The target is H0V00_01605, a UPF0102 protein from the Terrabacteria group, or possibly one domain of it. The site combines a helix near its N-terminus with neighboring strands and loops. Every structure and outcome here is a computed prediction, and none is a laboratory measurement.

Target sequence: MTRTARQGLGAAGERLARRHLEEQGFTFLAANWRYAGGELDLVMRDGDVLIFVEVKTRRGERLGAAEESLTPVQAGRLLRAAQLFLAARPEFADTFWRIDLMAITLGPSGAVSRLTHIPNAVQSP

Starting antibody Fv: VH: QVQLLQGGAGLLKPSETLSLTCAVYGGSLSDFSWSWIRQPPGKGLEWIGEIYPRGIANYNPSLESRISISVDTSKNQVFLRVRFVTAADTAVYFCSGDYSEPDDEDPKIIWGQGTMVTVSS VL: DIVMTQSPLSLPVTPGEPASISCRSSQSSLNLVASENLVWYLQKPGQAPHLLIYLLDFLDSGVPGRFSGSGSGTDFTLKISRVEVEDVGVYYCMQKVQNLPTFGQGTKLEIK

The two are predicted to dock like this:
Amino acid sequence: MTRTARQGLGAAGERLARRHLEEQGFTFLAANWRYAGGELDLVMRDGDVLIFVEVKTRRGERLGAAEESLTPVQAGRLLRAAQLFLAARPEFADTFWRIDLMAITLGPSGAVSRLTHIPNAVQSP
Amino acid sequence: QVQLLQGGAGLLKPSETLSLTCAVYGGSLSDFSWSWIRQPPGKGLEWIGEIYPRGIANYNPSLESRISISVDTSKNQVFLRVRFVTAADTAVYFCSGDYSEPDDEDPKIIWGQGTMVTVSS
Amino acid sequence: DIVMTQSPLSLPVTPGEPASISCRSSQSSLNLVASENLVWYLQKPGQAPHLLIYLLDFLDSGVPGRFSGSGSGTDFTLKISRVEVEDVGVYYCMQKVQNLPTFGQGTKLEIK
Repeated sequence: MTRTARQGLGAAGERLARRHLEEQGFTFLAANWRYAGGELDLVMRDGDVLIFVEVKTRRGERLGAAEESLTPVQAGRLLRAAQLFLAARPEFADTFWRIDLMAITLGPSGAVSRLTHIPNAVQSP
Repeated sequence: QVQLLQGGAGLLKPSETLSLTCAVYGGSLSDFSWSWIRQPPGKGLEWIGEIYPRGIANYNPSLESRISISVDTSKNQVFLRVRFVTAADTAVYFCSGDYSEPDDEDPKIIWGQGTMVTVSS
Repeated sequence: DIVMTQSPLSLPVTPGEPASISCRSSQSSLNLVASENLVWYLQKPGQAPHLLIYLLDFLDSGVPGRFSGSGSGTDFTLKISRVEVEDVGVYYCMQKVQNLPTFGQGTKLEIK
């Protein structure tokens, strides 16, 4: 396992996710945000709504595809990271927000075979 | 070491059915996606189709009426059939698939060695 | 359907010199995701093709850093900063649109 190869695939997926969302009219705010142990892949806006986007990128089609990969632990991590972002940015204190999943699969040709956007992938209590 | 080994008859008469196999050695590969690509002598690459682990196939529309791709996961094999061949189907046929080693999240694309198929005039 | 047009079709180079290969897609109204879904392959003499670059400019694992990709819209470029003898072969661009991979005609890179 090489660090460069894994970083490359993740970076490629993140860029593609951002571009896809921009094409849908979302506005980019931040990428690879890190604070106090929290991590957010991508932070976007859709009008008045703040969107925290988890990006999962995989090569190869498998049972248990990337769309199915958020565990309760991962969901909790994302909720905490989102709350840390909001606490660090008081301009968003009263902003509606959600957490979405973007699942990206590369096929055997080396090209992306599927891109799936799942709104509200983590339910807010 | 993962290898893709191709088999099948290499010389056909017009109107026959081309049948090719691609077998993977070095692990259980029921989760792999598979592609077939061909290359006529001295010419460029043409994508034939692909099959996903759940058995859904996607074919080049120009060939779709004549081709089928199937998988036998118990033998780690993928098959290509091309019906009603002509001289235009003369080519080297390659299979390719995805593979990752355990604990490696960065899968590779692996290609077979190619099978030369000649359709006589 | 998409036609991918490569230029030049034959590219003789001296080792140590740079090389540049162009690829153009006939489809100009693609969405941004489809237009960035551009792949480069190398087929060395007597071998199967292998992946060099995916998603415009991301190097596949193990590909030397002298290779780079770029492009926007319908125009794409593969560059080799300093050609080595082992870089000889046929280079193909490929774009996947609506589940159809389409290859360019190939560019044969050879030593002068």

Residues are numbered sequentially along each chain. Each variant is built on, and compared with, the best design so far, called the incumbent.

## Variant 1

Light Leu55, in CDR-L2, packs against target Ala12, Leu16 and Val112, while light Asn99, in CDR-L3, grazes target Ser113. Would light Leu55→Arg + light Asn99→Leu hurt binding?

Yes, it is predicted to hurt badly, and no reliable pose emerges. Arginine probably suits that hydrophobic patch poorly, though neither mutation is tested alone.

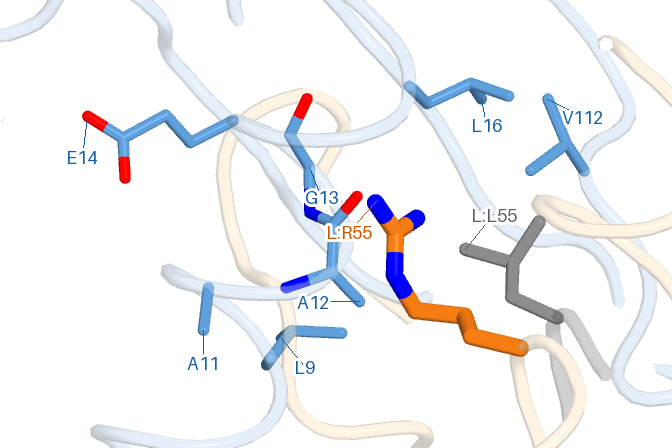
Light Leu55→Arg, laid onto the earlier pose near target Ala12, Leu16 and Val112, with the old side chain gray, the new orange and target residues blue. Dashes in these pictures mark polar contacts in a single prediction; the text follows the consensus of the predictions, so the two can differ.

## Variant 2

Heavy Ser33, in CDR-H1, brushes target Glu61 and Pro108. Does heavy Ser33→Gln send binding up, down or leave it flat?

Down, in the prediction, with the pose left uncertain. The longer side chain may not fit between these target loops.

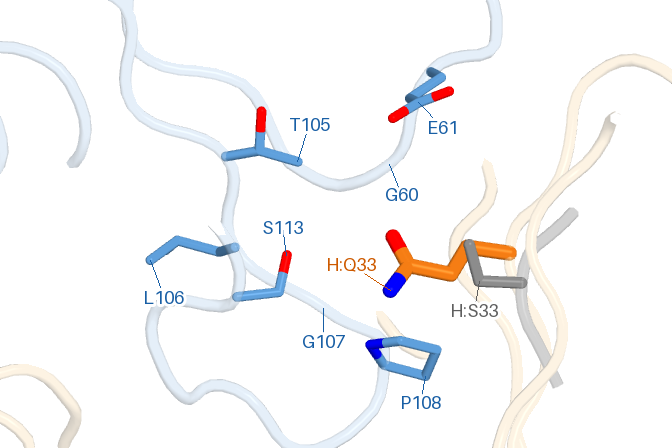
Heavy Ser33→Gln near target Glu61 and Pro108.

## Variant 3

Heavy Asp106, in CDR-H3, rests against target Ala5. Would heavy Asp106→Tyr bind better or worse than the incumbent?

Far worse, by prediction, with no dependable pose. A bulky ring may crowd the helix, and losing the negative charge beside target Arg6 may also matter.

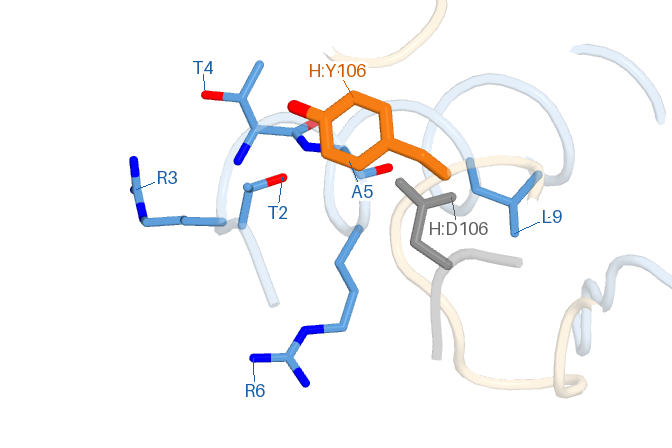
Heavy Asp106→Tyr, laid onto the earlier pose near target Ala5 and Arg6.

## Variant 4

Heavy Pro107, in CDR-H3, packs against target Arg59, and light Pro101, in CDR-L3, skims target Ser109. Would heavy Pro107→Ser + light Pro101→Asn hurt binding?

No, it is predicted to help, and this becomes the incumbent. Heavy Ser107 keeps the packing and adds a hydrogen bond to target Arg59, while light Asn101 stays marginal. Heavy Tyr52 also moves from target Glu61 to Pro108 and Ser113. The hydrogen bond is a plausible contributor, but the pair shares the credit.

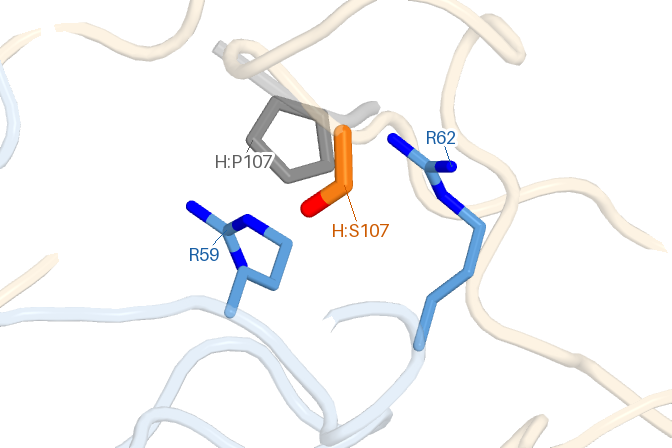
Heavy Pro107→Ser near target Arg59 and Arg62.

## Variant 5

Heavy Tyr52, in CDR-H2, now lies against target Pro108 and Ser113, and light Leu56, in CDR-L2, grazes target Arg15. Up, down or flat: what does heavy Tyr52→Arg + light Leu56→Pro do to binding?

Sharply down, the model says. Heavy Arg52 forms a salt bridge with target Glu61 but approaches the like-charged Arg114. Light Pro56 makes little contact, yet could distort its loop. Either mutation might be responsible.

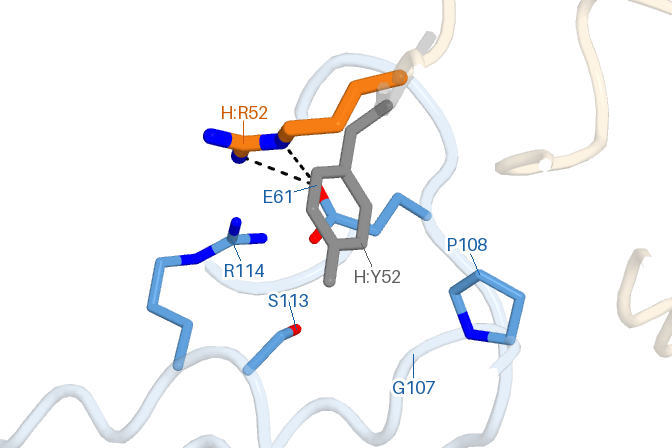
Heavy Tyr52→Arg near target Glu61, Pro108 and Arg114.

## Variant 6

Heavy Asp31, in CDR-H1, brushes target Glu61 and Arg62, while heavy Tyr52 packs on target Pro108 and Ser113. Would heavy Asp31→Ser + heavy Tyr52→His bind better or worse?

Neither: predicted binding is about the same. Heavy Ser31 remains peripheral, and heavy His52 packs against target Glu61 instead, perhaps an even trade.

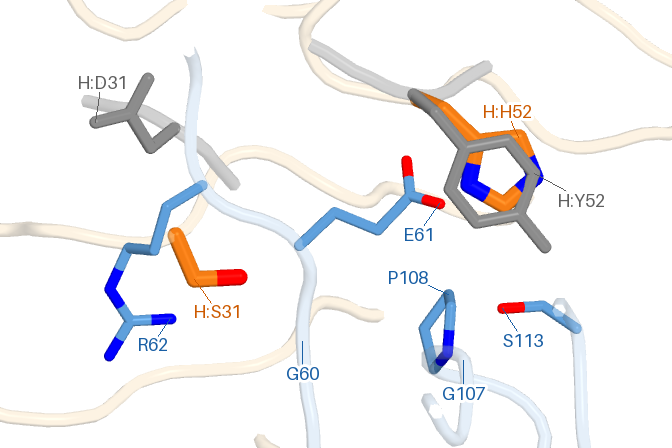
Heavy Tyr52→His + heavy Asp31→Ser near target Glu61, Arg62, Pro108 and Ser113.

## Variant 7

Light Leu32, in CDR-L1, packs against target Glu23 and hydrogen-bonds to it through the backbone. Heavy Tyr52 still meets target Pro108 and Ser113. Would heavy Tyr52→Phe + light Leu32→Phe hurt binding?

No real effect is predicted. Light Phe32 keeps both interactions, and heavy Phe52 touches target Glu61 and Ser113. The tyrosine hydroxyl seems dispensable here.

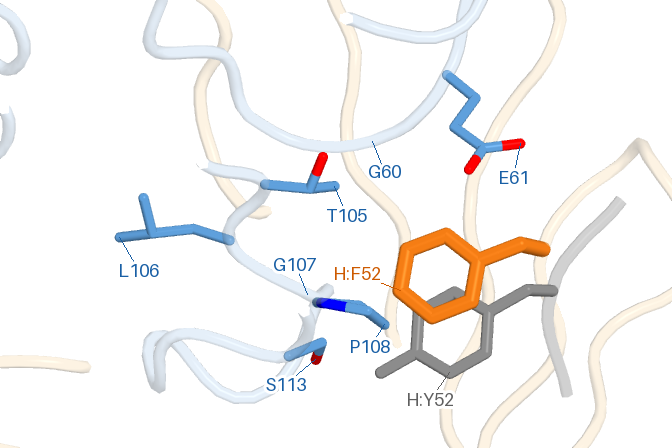
Heavy Tyr52→Phe near target Glu61, Pro108 and Ser113.

## Variant 8

Light Phe58, in CDR-L2, covers target Ala11, Ala12 and Arg15. Heavy Asp103, in CDR-H3, has no lasting contact. Does heavy Asp103→Thr + light Phe58→Asp move binding up, down or neither?

Far down, as modelled, and the pose shifts. Heavy Thr103 stays clear, while light Asp58 hydrogen-bonds to the backbone of target Gly10. Light Tyr54 and Leu55 lose packing against target Leu9 and Val112, respectively. Removing the ring from the helix is the likelier cause.

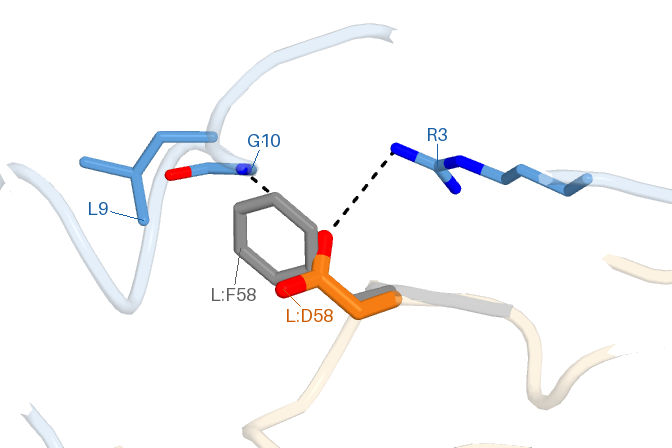
Light Phe58→Asp near target Arg3, Leu9 and Gly10, with the old binder laid onto the new pose.

## Variant 9

Light Val39, in CDR-L1, packs on target Ala111, and light Lys96, in CDR-L3, lies along target Ala111, Val112 and Ser113. Would light Val39→Leu + light Lys96→Ile bind better or worse?

Much worse, the model predicts, and it finds no convincing pose. Together, the reshaped side chains may crowd target Ala111.

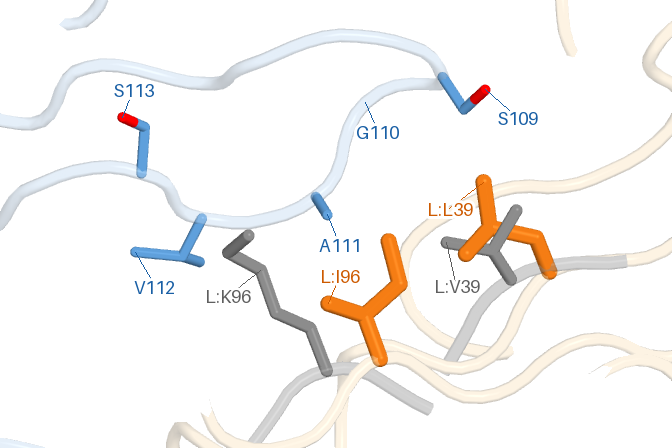
Light Lys96→Ile + light Val39→Leu near target Ala111, Val112 and Ser113.

## Variant 10

Light Leu55 packs against target Ala12 and Val112, and light Phe58 against target Ala11, Ala12 and Arg15. Would light Leu55→Gly + light Phe58→Leu hurt binding?

Yes, a large loss is predicted, with no trustworthy pose. Shrinking both side chains probably strips too much hydrophobic cover from the helix.

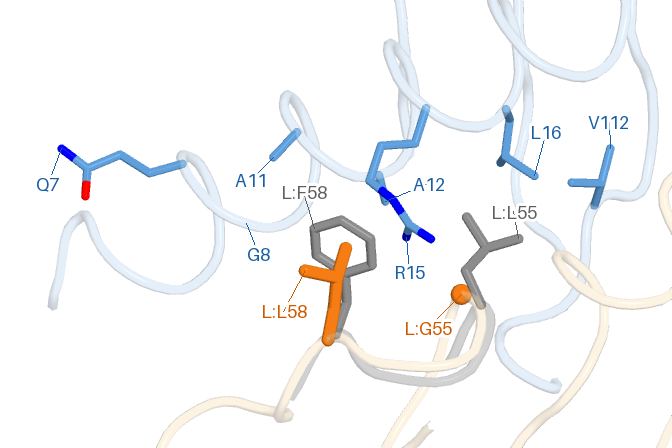
Light Phe58→Leu + light Leu55→Gly near target Ala11, Ala12, Arg15 and Val112.

## Variant 11

Light Asn99 has no steady contact in the incumbent. Up, down or flat: how does light Asn99→Tyr affect binding?

Flat, by prediction. The tyrosine also stays clear of the target, although heavy Ser100 loses its hydrogen bond to target Arg62. This tolerance points toward light Leu55→Arg as the cause of the loss in variant 1.

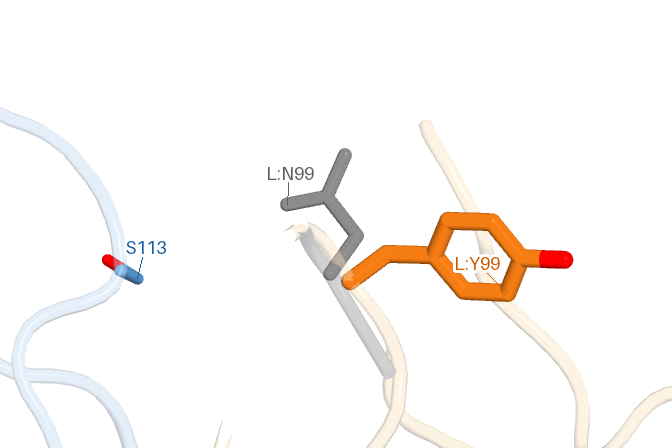
Light Asn99→Tyr near target Ser113.

## Variant 12

Light Val39 packs against target Ala111. Would light Val39→Thr bind better or worse than the incumbent?

Far worse, according to the model. Threonine only grazes target Ser109, and light Leu51 and Leu55 lose packing against target Gly110 and Ala12, respectively. Threonine resembles valine in shape, so its polarity is the likely problem. With variant 9, this suggests a spot that is small as well as nonpolar.

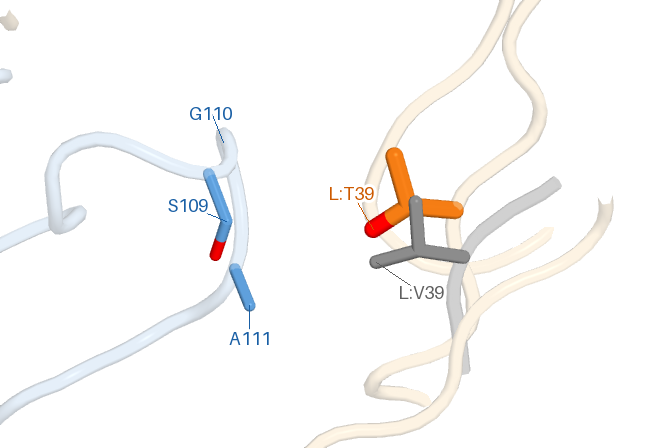
Light Val39→Thr near target Ser109, Gly110 and Ala111.

## Variant 13

Light Lys96 runs along target Ala111, Val112 and Ser113. Would light Lys96→Asn hurt binding?

No, it is expected to help, and the variant becomes the incumbent. Asparagine touches only target Ala111, but heavy Glu50 gains packing on target Pro108, heavy Tyr52 hydrogen-bonds to target Ser113, and heavy Asp106 meets target Ala5. A shorter, neutral side chain may let the heavy chain settle closer.

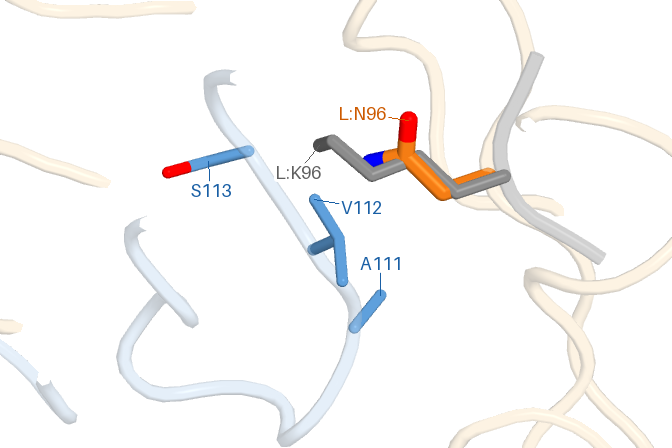
Light Lys96→Asn near target Ala111, Val112 and Ser113.

## Variant 14

Heavy Ser96, in CDR-H3, just reaches target Pro108. Does heavy Ser96→His take binding up, down or leave it flat?

Flat, as computed. Histidine hydrogen-bonds to the backbone of target Pro108 and packs on Ser109. However, heavy Ser100 and light Asn101 lose hydrogen bonds to target Arg62 and Ser109, respectively, which may cancel the gain.

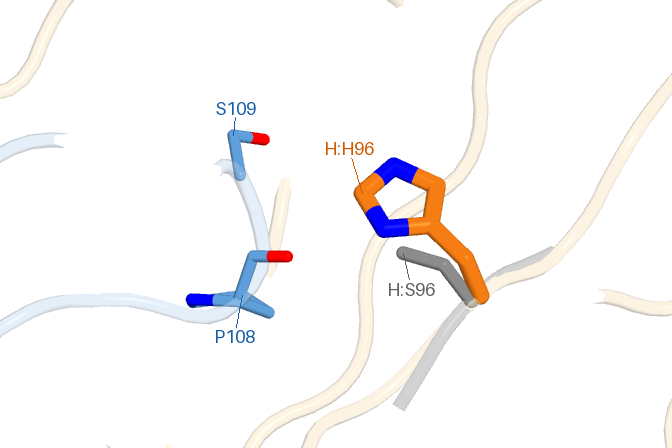
Heavy Ser96→His near target Pro108 and Ser109.

## Variant 15

Heavy Asp98, in CDR-H3, packs on target Arg59 and Pro108 and hydrogen-bonds to the Gly60 backbone. Light Asn96 touches target Ala111. Would heavy Asp98→Leu + light Asn96→Leu bind better or worse?

Neither, with little predicted difference. Heavy Leu98 trades the hydrogen bond for packing on target Gly107, and light Leu96 also reaches target Ser113. Heavy Ser107 gains a hydrogen bond to the target Arg59 backbone, while heavy Tyr52 and Ser100 lose theirs. Gains and losses seem to balance.

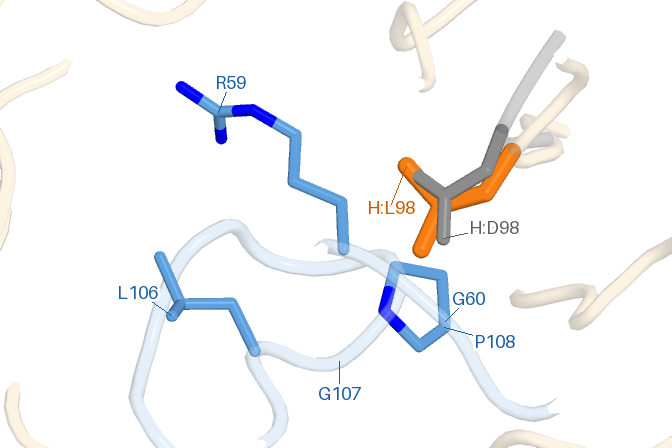
Heavy Asp98→Leu near target Arg59, Gly60, Gly107 and Pro108.

## Variant 16

Heavy Asp98 still contacts target Arg59, Gly60 and Pro108, while light Gln98, in CDR-L3, has no persistent contact. Would heavy Asp98→Leu + light Gln98→Asn hurt binding?

No, the model expects it to help, and both mutations are kept. Heavy Leu98 packs as in variant 15, with the same hydrogen bonds gained and lost, and heavy Ser35 now hydrogen-bonds to target Ser109. Light Asn98 stays clear of the target. Leucine may help when light Asn96 is retained, but an indirect effect of light Asn98 cannot be excluded.

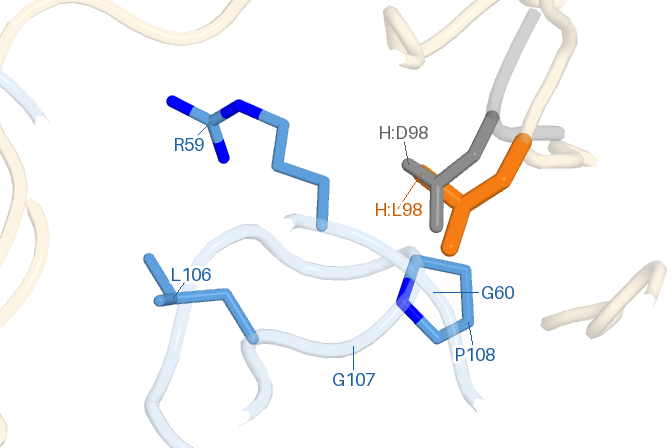
Heavy Asp98→Leu near target Arg59, Gly60, Gly107 and Pro108.

## What the target wants

Variant 16 is the best overall, predicted to bind far better than the start, with a confidently modelled interface. It carries heavy Asp98→Leu + heavy Pro107→Ser + light Lys96→Asn + light Gln98→Asn + light Pro101→Asn.

Final design: VH: QVQLLQGGAGLLKPSETLSLTCAVYGGSLSDFSWSWIRQPPGKGLEWIGEIYPRGIANYNPSLESRISISVDTSKNQVFLRVRFVTAADTAVYFCSGLYSEPDDEDSKIIWGQGTMVTVSS VL: DIVMTQSPLSLPVTPGEPASISCRSSQSSLNLVASENLVWYLQKPGQAPHLLIYLLDFLDSGVPGRFSGSGSGTDFTLKISRVEVEDVGVYYCMQNVNNLNTFGQGTKLEIK

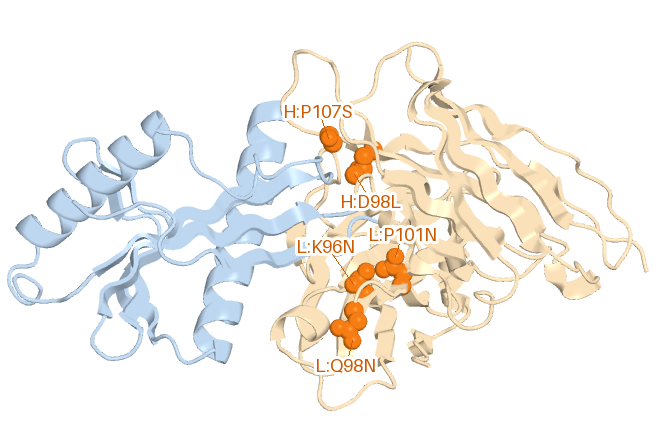
The final complex, with the target pale blue, the binder pale orange and side chains that differ from the start as orange spheres.

On the target helix, the predictions favor hydrophobic cover from light Leu55 and Phe58, flanked by light Glu36 and Asp57, which form salt bridges with target Arg15. At target Ala111, they favor a small nonpolar valine at light 39 and a short, neutral asparagine at light 96.

Around target Arg59 and Pro108, they favor a hydrogen-bonding serine at heavy 107 and leucine at heavy 98, though each arrives with a partner mutation. Heavy 52 appears to accept several ring side chains.

The predictions argue against glutamine at heavy 33, tyrosine at heavy 106 and polarity at light 39. Paired mutations also caution against charging or shrinking light 55 and 58, and against combining arginine at heavy 52 with proline at light 56.